# Varying an antibody Fv against a BcepMu gp16 family protein

The target is a phage-associated protein of the BcepMu gp16 family, possibly a single domain of it: MPNSTINEQARREAREALERKGQTAKDFAEKHQLNPSTVYAVLSGQSQCRRGEAHRAAVLLGIKDGVIAQ

The starting binder is an antibody Fv: VH: QVQLVQSGAEVKKPGASVKVSCKAFGYTFTDYYMHWVRQAPGQGLEWVGWIEADDGDTNYAQKFQGRVTMTRDTSISTAYMELSRLRSDDTAVYYCARDLVYTLLYKYMAYWGQGTMVTVSS VL: DIQMTQSPSSVSASVGDRVTIACRASQSGDLRVNWYQQRPGKAPQLLIYANSFLASGVPSRFSGSGSGTDFTLTINSLQPEDFATYYCQQGSYNPLTFGGGTKLEIK

Co-folded model of the target and the binder:
Amino acid sequence: MPNSTINEQARREAREALERKGQTAKDFAEKHQLNPSTVYAVLSGQSQCRRGEAHRAAVLLGIKDGVIAQ
Amino acid sequence: QVQLVQSGAEVKKPGASVKVSCKAFGYTFTDYYMHWVRQAPGQGLEWVGWIEADDGDTNYAQKFQGRVTMTRDTSISTAYMELSRLRSDDTAVYYCARDLVYTLLYKYMAYWGQGTMVTVSS
Amino acid sequence: DIQMTQSPSSVSASVGDRVTIACRASQSGDLRVNWYQQRPGKAPQLLIYANSFLASGVPSRFSGSGSGTDFTLTINSLQPEDFATYYCQQGSYNPLTFGGGTKLEIK
Repeated sequence: MPNSTINEQARREAREALERKGQTAKDFAEKHQLNPSTVYAVLSGQSQCRRGEAHRAAVLLGIKDGVIAQ
Repeated sequence: QVQLVQSGAEVKKPGASVKVSCKAFGYTFTDYYMHWVRQAPGQGLEWVGWIEADDGDTNYAQKFQGRVTMTRDTSISTAYMELSRLRSDDTAVYYCARDLVYTLLYKYMAYWGQGTMVTVSS
Repeated sequence: DIQMTQSPSSVSASVGDRVTIACRASQSGDLRVNWYQQRPGKAPQLLIYANSFLASGVPSRFSGSGSGTDFTLTINSLQPEDFATYYCQQGSYNPLTFGGGTKLEIK
């Protein structure tokens, strides 16, 4: 079974978590020094999240595995 | 270095409440979730819930919904877990724990407090 | 809720042995599973996070693998200090859930 189901479920859960907090994608982006458009693209599945800011956004949202430098 | 220091052991009667504290050192308290996990004597680990330190948002396991309240005081970098209407089967060691790194969704409990024994007996 | 079923509940092995501990999730998917070591009287310590990443300071004889519903922790060349209870835990979906634990005893 491909992993697309859990990845889309993780995106849905991230969107729902932000909604429960009353936190917009823009608020999340500002908190983590990201462009809002990048966060929108990651949450919608429009970004492949392979490199750069989109990778960092996906990791911070918990959609993708990875370690951000501490 | 990250350190979590919990309040001391408590002995309670059934029906009472207990409030356990967890003071954080060595990191920016508001940047992370704080988890609470318990372990009854001779038993496994059971997740109670988490609190997000910056805004106080919480998520509790259904089993504890209505009996547990997690709070924090950001001025002293301290998280709290209060459990009400105690029963004998709430006897356990209660741990606080912080994730390795922040993520919104995935949780990796890397830093643990020393545990607080709560004993509920008549 | 996602149940984590851990097996065996205990295992007895000799120093130098290879030990494998299994953890099965009740639902399939792209789960992130963590592994913890707990020595008697101590708090748990993170060994493996997100299925296969070693936590800082964990010896390389520990490894994690798995996907879908089936996850494993492997200890190669068992050492006396590995005598402990091991727990898997899924960290992907609330409520976070632990396996029942595996007590590793040395012969």

The site combines target helices with a loop beginning at Gly62. Heavy-chain CDR-H3 lies against target residues including Ala14, Leu18, His32, Leu60 and Leu61, while acidic CDR-H2 residues pair with target Lys21 and Lys31. The light chain reaches target Ile6, Glu13 and Asp65.

All structures and outcomes here come from comparing computed models, and none is measured. Numbering is sequential along each chain. Each step modifies the reference, the best design so far, and is judged against it.

## Step 1. Light-chain Y93S

Light-chain Y93S is predicted to be harmless. Tyr93 in CDR-L3 rests against target Glu13, whereas serine makes no lasting contact, so this packing appears dispensable. The starting design remains the reference.

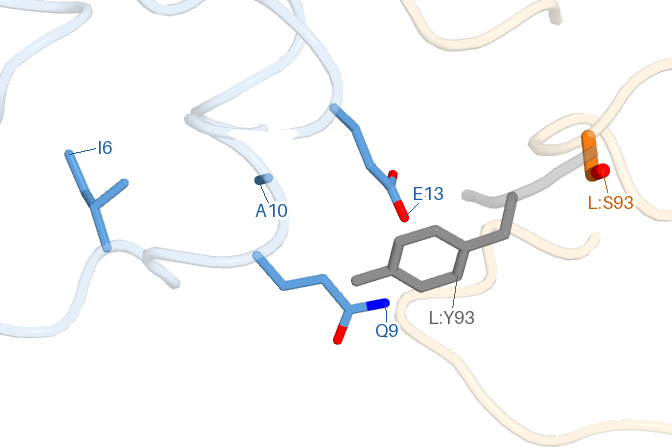
Light-chain Y93S, with the old side chain gray, the new one orange, and target Ile6, Gln9, Ala10 and Glu13 blue. Throughout, dashed lines are the polar contacts of just the one model drawn; a bond that most other predictions lack is treated as absent in the text.

## Step 2. Heavy-chain Y102S/L104V

Heavy-chain Y102S/L104V is expected to reduce affinity sharply. In the reference CDR-H3, Tyr102 covers target His32 and Leu60, and Leu104 sits among target Ala14, Ala17, Leu18 and Leu61. Smaller side chains would probably bury less surface, but the variant cannot be placed reliably, and the two effects cannot be separated.

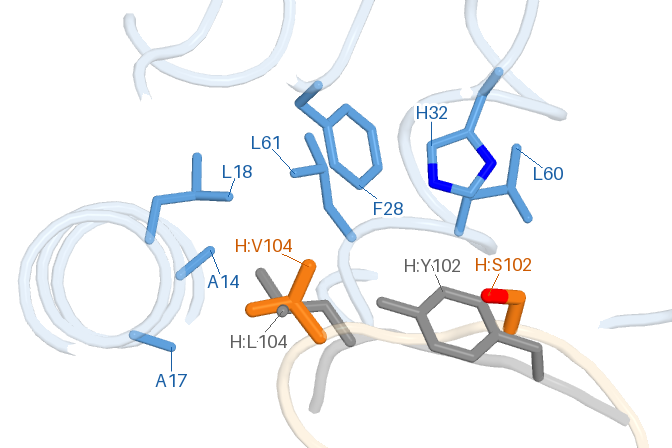
Heavy-chain Y102S/L104V with target Leu18, Phe28, His32, Leu60 and Leu61.

## Step 3. Light-chain G29R/Y93D

Light-chain G29R/Y93D ranks about level with the reference and is not kept. Arg29 in CDR-L1 gains a salt bridge to target Glu13, while Asp93 loses the tyrosine's contact with that residue. The changes may cancel, or both may matter little.

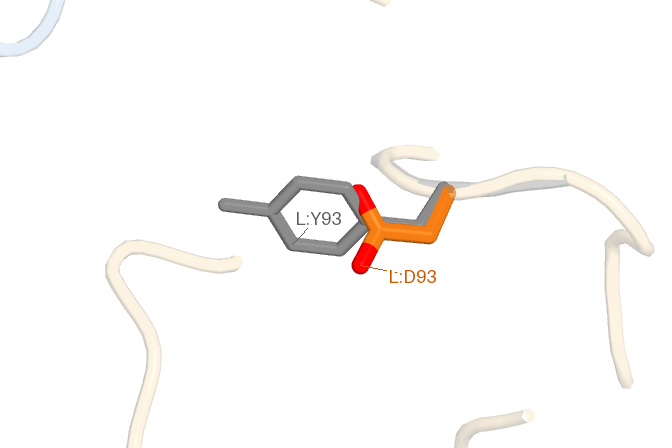
Light-chain Y93D, with the old binder superimposed on the new pose and no target residue near enough to draw.

## Step 4. Heavy-chain L104I

With heavy-chain L104I, the modelled interaction gets weaker. Leu104 combines nonpolar packing with a backbone hydrogen bond to target Leu60. Isoleucine has the same size but branches nearer the backbone, so shape probably matters, although the variant's pose is too uncertain to show how.

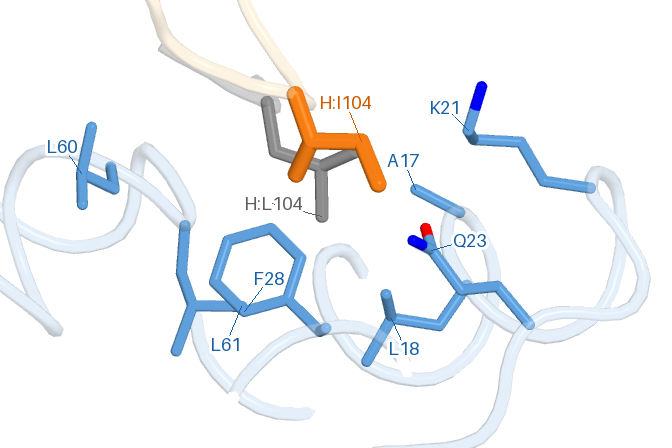
Heavy-chain L104I with target Ala17, Leu18, Phe28, Leu60 and Leu61.

## Step 5. Heavy-chain D55Q/L104A

Heavy-chain D55Q/L104A is predicted to impair binding. Glutamine lacks the charge that pairs Asp55 with target Lys21, and alanine lacks most of leucine's packing surface. Either loss could contribute, and no dependable pose emerges.

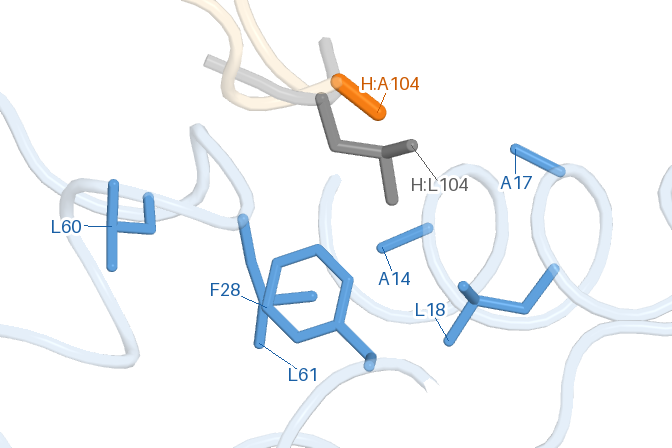
Heavy-chain L104A, overlaid on the earlier design's pose, with target Ala14, Ala17, Leu18 and Leu61.

## Step 6. Heavy-chain T103S

Heavy-chain T103S is predicted to improve binding and becomes the reference. Thr103 only grazes target Val59, Leu60 and Gly62; serine does likewise and also brushes target Leu61. Removing a methyl group may let CDR-H3 settle more comfortably, but these faint contacts do not explain the gain.

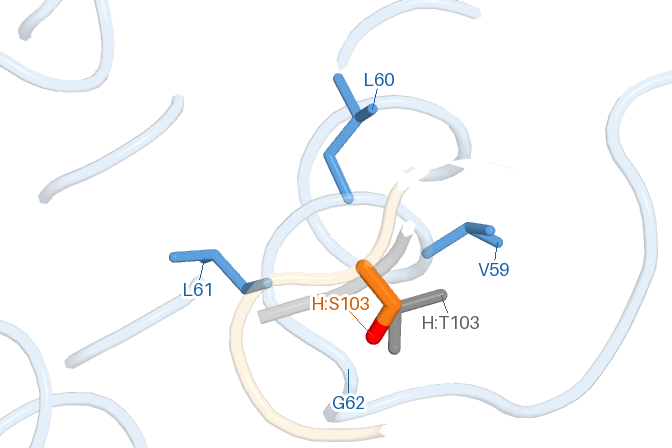
Heavy-chain T103S beside target Val59, Leu60, Leu61 and Gly62.

## Step 7. Heavy-chain D57E/Y102Q

Heavy-chain D57E/Y102Q ranks far lower. In the reference, Asp57 pairs with target Lys21, and Tyr102 meets target Phe28, His32 and Leu60. Glutamate preserves the charge while glutamine removes the ring, making the latter the likelier cause, though the variant has no trustworthy pose.

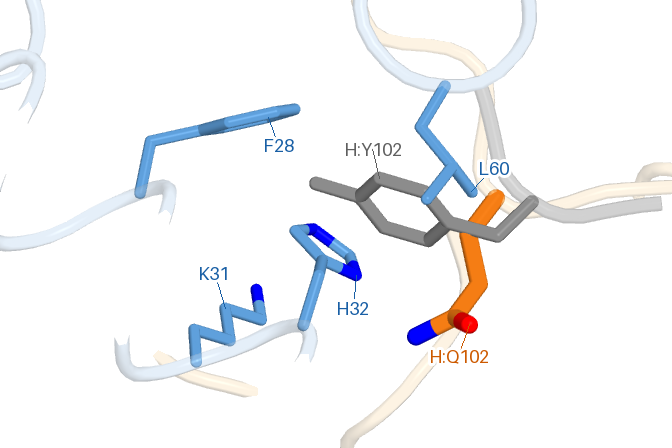
Heavy-chain Y102Q with target Phe28, Lys31, His32 and Leu60.

## Step 8. Heavy-chain D31G/Y108K

Heavy-chain D31G/Y108K is expected to enhance affinity, and both substitutions are carried forward. Position 31 in CDR-H1 has no stable target contact before or after, and Lys108 loses the tyrosine's glancing contact with target Gly66. Elsewhere, light-chain Arg32 gains a hydrogen bond to the target Gly62 backbone. The benefit may be indirect and cannot be assigned to either substitution.

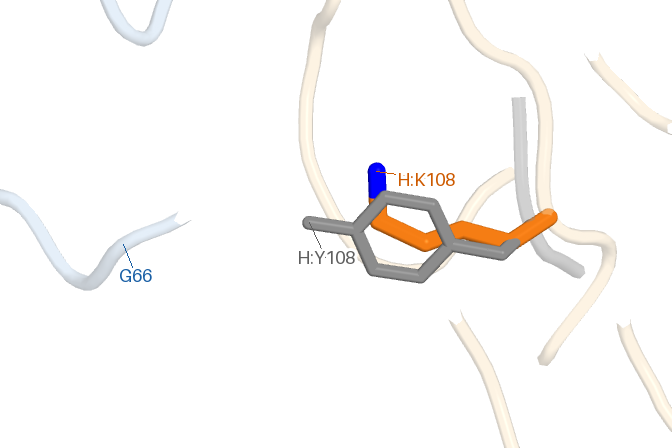
Heavy-chain Y108K near target Gly66.

## Step 9. Heavy-chain Y106R with light-chain A55V

Heavy-chain Y106R with light-chain A55V strengthens the modelled interaction, and both enter the reference. Tyr106 only skims target Asp65, whereas arginine forms a salt bridge with target Glu13 and lies against target Gly62, hydrogen bonding to its backbone. Light-chain Arg32 loses its own bond there, and heavy-chain Val101 gains packing against target Val67. Light-chain position 55 makes no persistent contact either way, so arginine is the plausible contributor, though it is not tested alone.

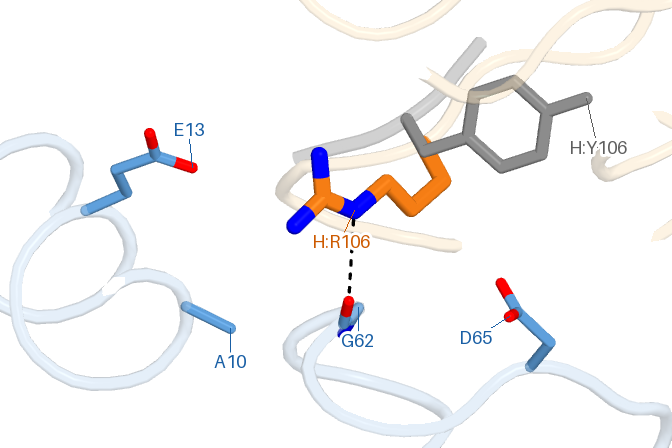
Heavy-chain Y106R with target Ala10, Glu13, Gly62 and Asp65.

## Step 10. Heavy-chain Y102Q

On its own, heavy-chain Y102Q is predicted to be very harmful. Glutamine still reaches target Leu60 but loses target Phe28 and His32. A flexible amide seems a poor replacement for a broad ring against these aromatic neighbours.

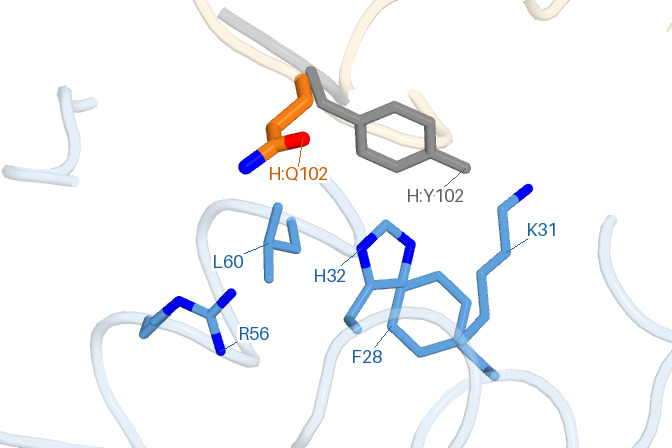
Heavy-chain Y102Q with target Phe28, Lys31, His32, Arg56 and Leu60.

## Step 11. Heavy-chain Y32R/L105Y

The modelled interaction gets much weaker with heavy-chain Y32R/L105Y. Position 32 loses its hydrogen bond to target Gln70. Tyr105 keeps the backbone bond to target Leu61 but trades packing against target Ala14 and Leu61 for Ala10. Heavy-chain Arg106 also loses its salt bridge to target Glu13. The ring may be too bulky here, but either substitution could be responsible.

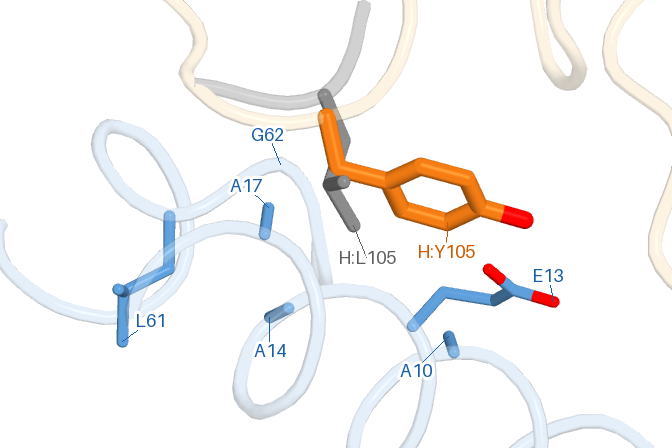
Heavy-chain L105Y with target Ala10, Glu13, Ala14, Leu61 and Gly62.

## Step 12. Heavy-chain S103T/L104I

Heavy-chain S103T/L104I ranks far below the reference. Thr103 hydrogen bonds to the backbone of target Val59, Leu60 and Gly62, and Ile104 exchanges target Ala17 for Phe28. Meanwhile, heavy-chain Tyr102 loses target Phe28, and heavy-chain Asp57 loses target Lys21. The result agrees with steps 4 and 6: added hydrogen bonds need not compensate for disturbed neighbours.

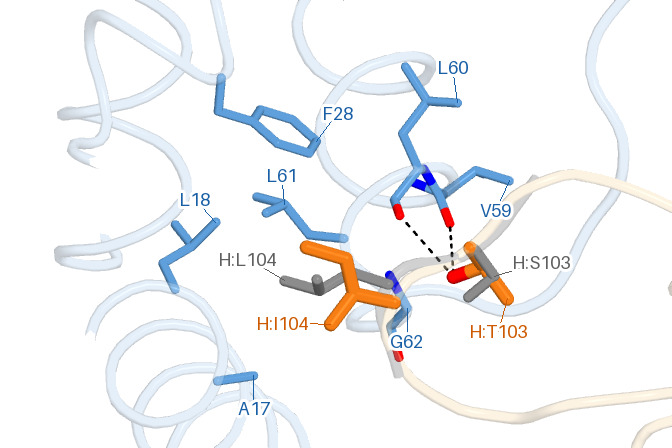
Heavy-chain S103T/L104I with target Ala17, Leu18, Phe28 and Val59 through Gly62.

## Step 13. Heavy-chain L105M

Heavy-chain L105M is expected to reduce affinity. Methionine reaches target Ile63 but gives up both packing and the backbone hydrogen bond with target Leu61. Being nonpolar is apparently insufficient without leucine's compact, branched shape.

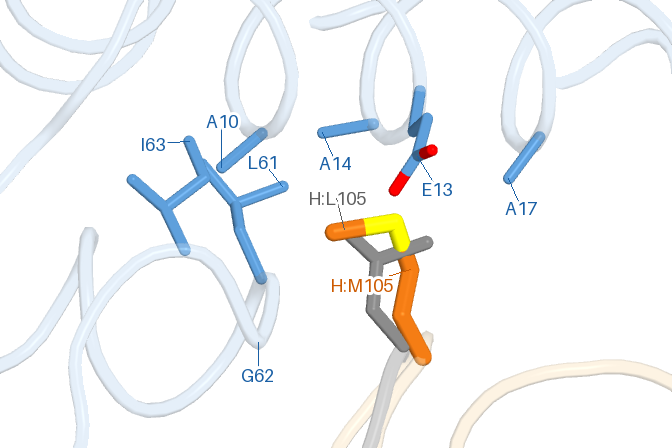
Heavy-chain L105M with target Glu13, Ala14, Leu61, Gly62 and Ile63.

## Step 14. Heavy-chain Y102M/L105Y

Heavy-chain Y102M/L105Y is predicted to impair binding severely. It removes the ring beside target Phe28 and His32 and adds one where leucine meets target Ala14 and Leu61. Both may fit poorly, but the pose is too uncertain for new contacts to be read.

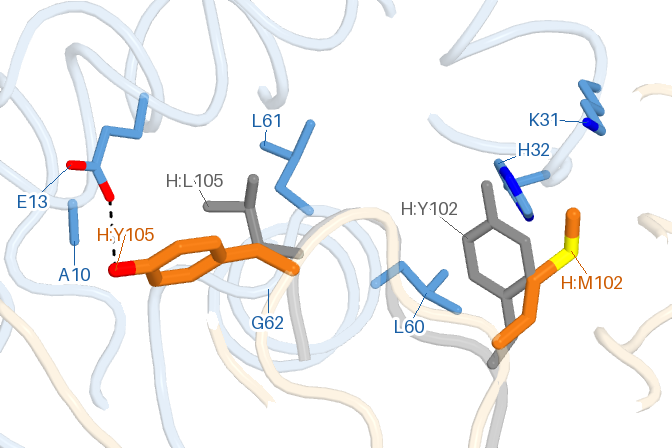
Heavy-chain Y102M/L105Y with target Ala10, Glu13, His32, Leu60 and Leu61.

## Step 15. Heavy-chain Y102T with light-chain A50Y

Combining heavy-chain Y102T with light-chain A50Y greatly weakens the modelled interaction. Of the tyrosine's three partners, threonine retains only a faint touch on target Leu60. Light-chain position 50 contacts target Asp65 before and after, while heavy-chain Arg106 switches its salt bridge from target Glu13 to Asp65. Ring loss is the likelier cause, given step 10.

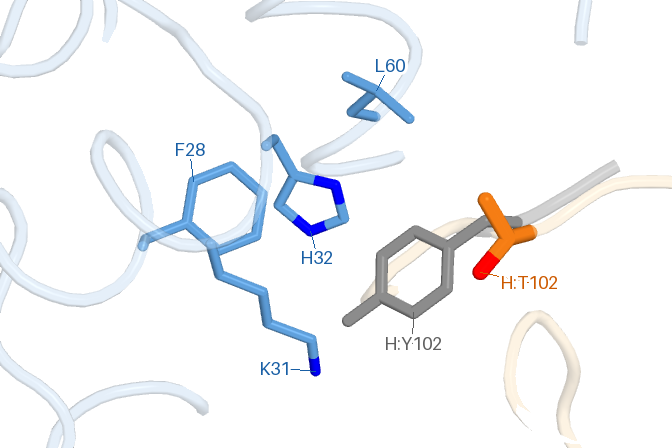
Heavy-chain Y102T with target Phe28, Lys31, His32 and Leu60.

## Step 16. Heavy-chain L105N with light-chain Y49F

Heavy-chain L105N with light-chain Y49F ranks lower. Asparagine hydrogen bonds to the target Glu13 backbone but loses leucine's packing and its bond to target Leu61. Heavy-chain Arg106 again moves from target Glu13 to Asp65. Light-chain Phe49, in the framework, sits more firmly against target Val67, apparently without offsetting those losses.

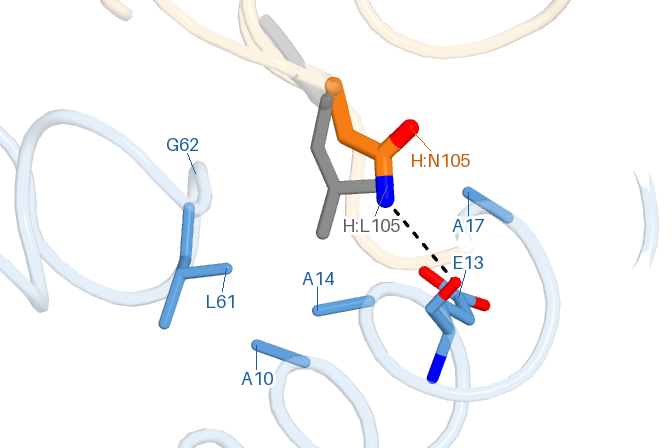
Heavy-chain L105N with target Glu13, Ala14, Leu61 and Gly62.

## Step 17. Heavy-chain E52D

Heavy-chain E52D leaves predicted affinity essentially unchanged and is not adopted. The shorter aspartate keeps both salt bridges, to target Lys21 and Lys31, perhaps because flexible lysines accommodate either length.

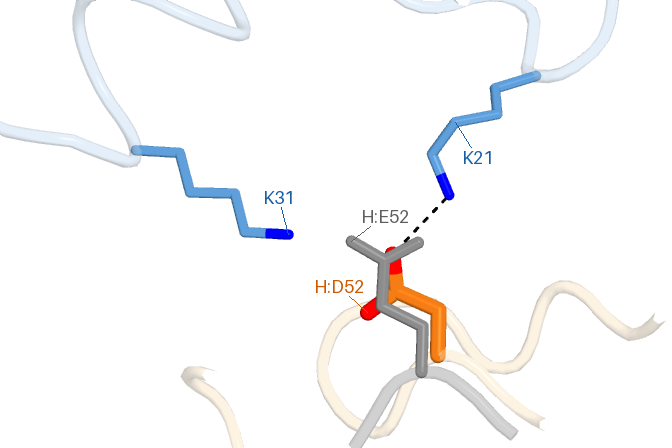
Heavy-chain E52D with target Lys21 and Lys31.

## Step 18. Heavy-chain Y102E

A large drop in affinity is expected from heavy-chain Y102E. Glutamate keeps target His32 but loses target Phe28 and Leu60, and heavy-chain Val101 no longer rests on target Val67. A carboxylate probably suits this largely nonpolar patch poorly.

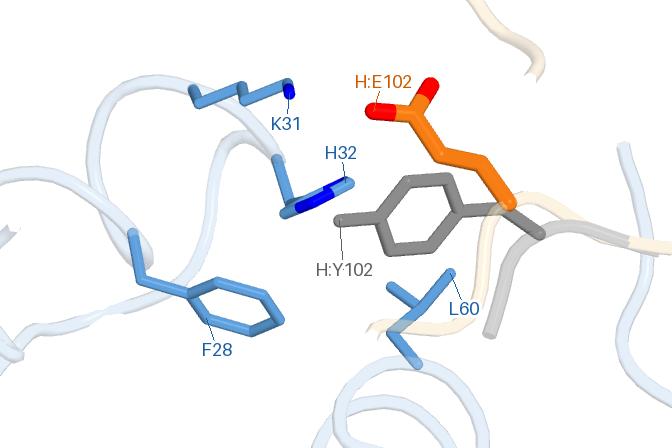
Heavy-chain Y102E with target Phe28, Lys31, His32 and Leu60.

## What the target wants from a binder

The best design is the reference from step 9, carrying heavy-chain D31G/T103S/Y106R/Y108K and light-chain A55V. It ranks far above the start, and its interface is predicted with confidence.

Its sequence is: VH: QVQLVQSGAEVKKPGASVKVSCKAFGYTFTGYYMHWVRQAPGQGLEWVGWIEADDGDTNYAQKFQGRVTMTRDTSISTAYMELSRLRSDDTAVYYCARDLVYSLLRKKMAYWGQGTMVTVSS VL: DIQMTQSPSSVSASVGDRVTIACRASQSGDLRVNWYQQRPGKAPQLLIYANSFLVSGVPSRFSGSGSGTDFTLTINSLQPEDFATYYCQQGSYNPLTFGGGTKLEIK

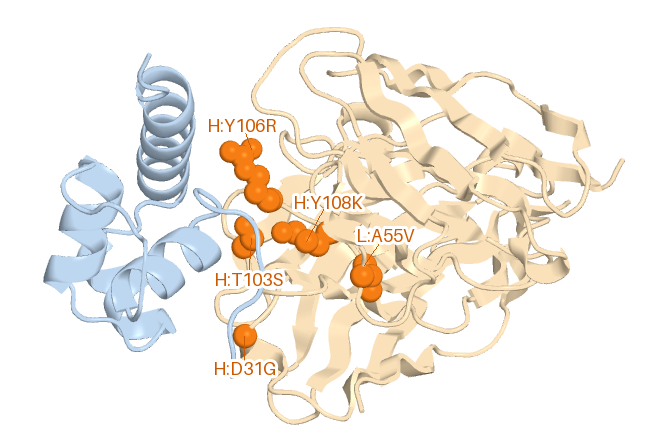
The final complex, with the target pale blue, the binder pale orange, and side chains that differ from the start as orange spheres.

The predictions favor an interface centred on heavy-chain CDR-H3. Tyr102 supplies a ring against target Phe28, His32 and Leu60. Heavy-chain Leu104 and Leu105 fit the nonpolar helical surface and make backbone hydrogen bonds to target Leu60 and Leu61, respectively. In the same loop, serine is preferred to threonine at 103, and arginine at 106 probably helps by linking target Glu13 and Gly62.

Around this core, the favored design keeps heavy-chain acids at 52, 54, 55 and 57 facing target Lys21 and Lys31, with either acid acceptable at 52. Light-chain Arg32, Ala50 and Phe53 surround target Asp65, while light-chain position 93 tolerates change.

The predictions argue against replacing the heavy-chain Tyr102 ring with a small or flexible side chain, and against reshaping either central leucine, even as mildly as isoleucine at 104 or methionine at 105.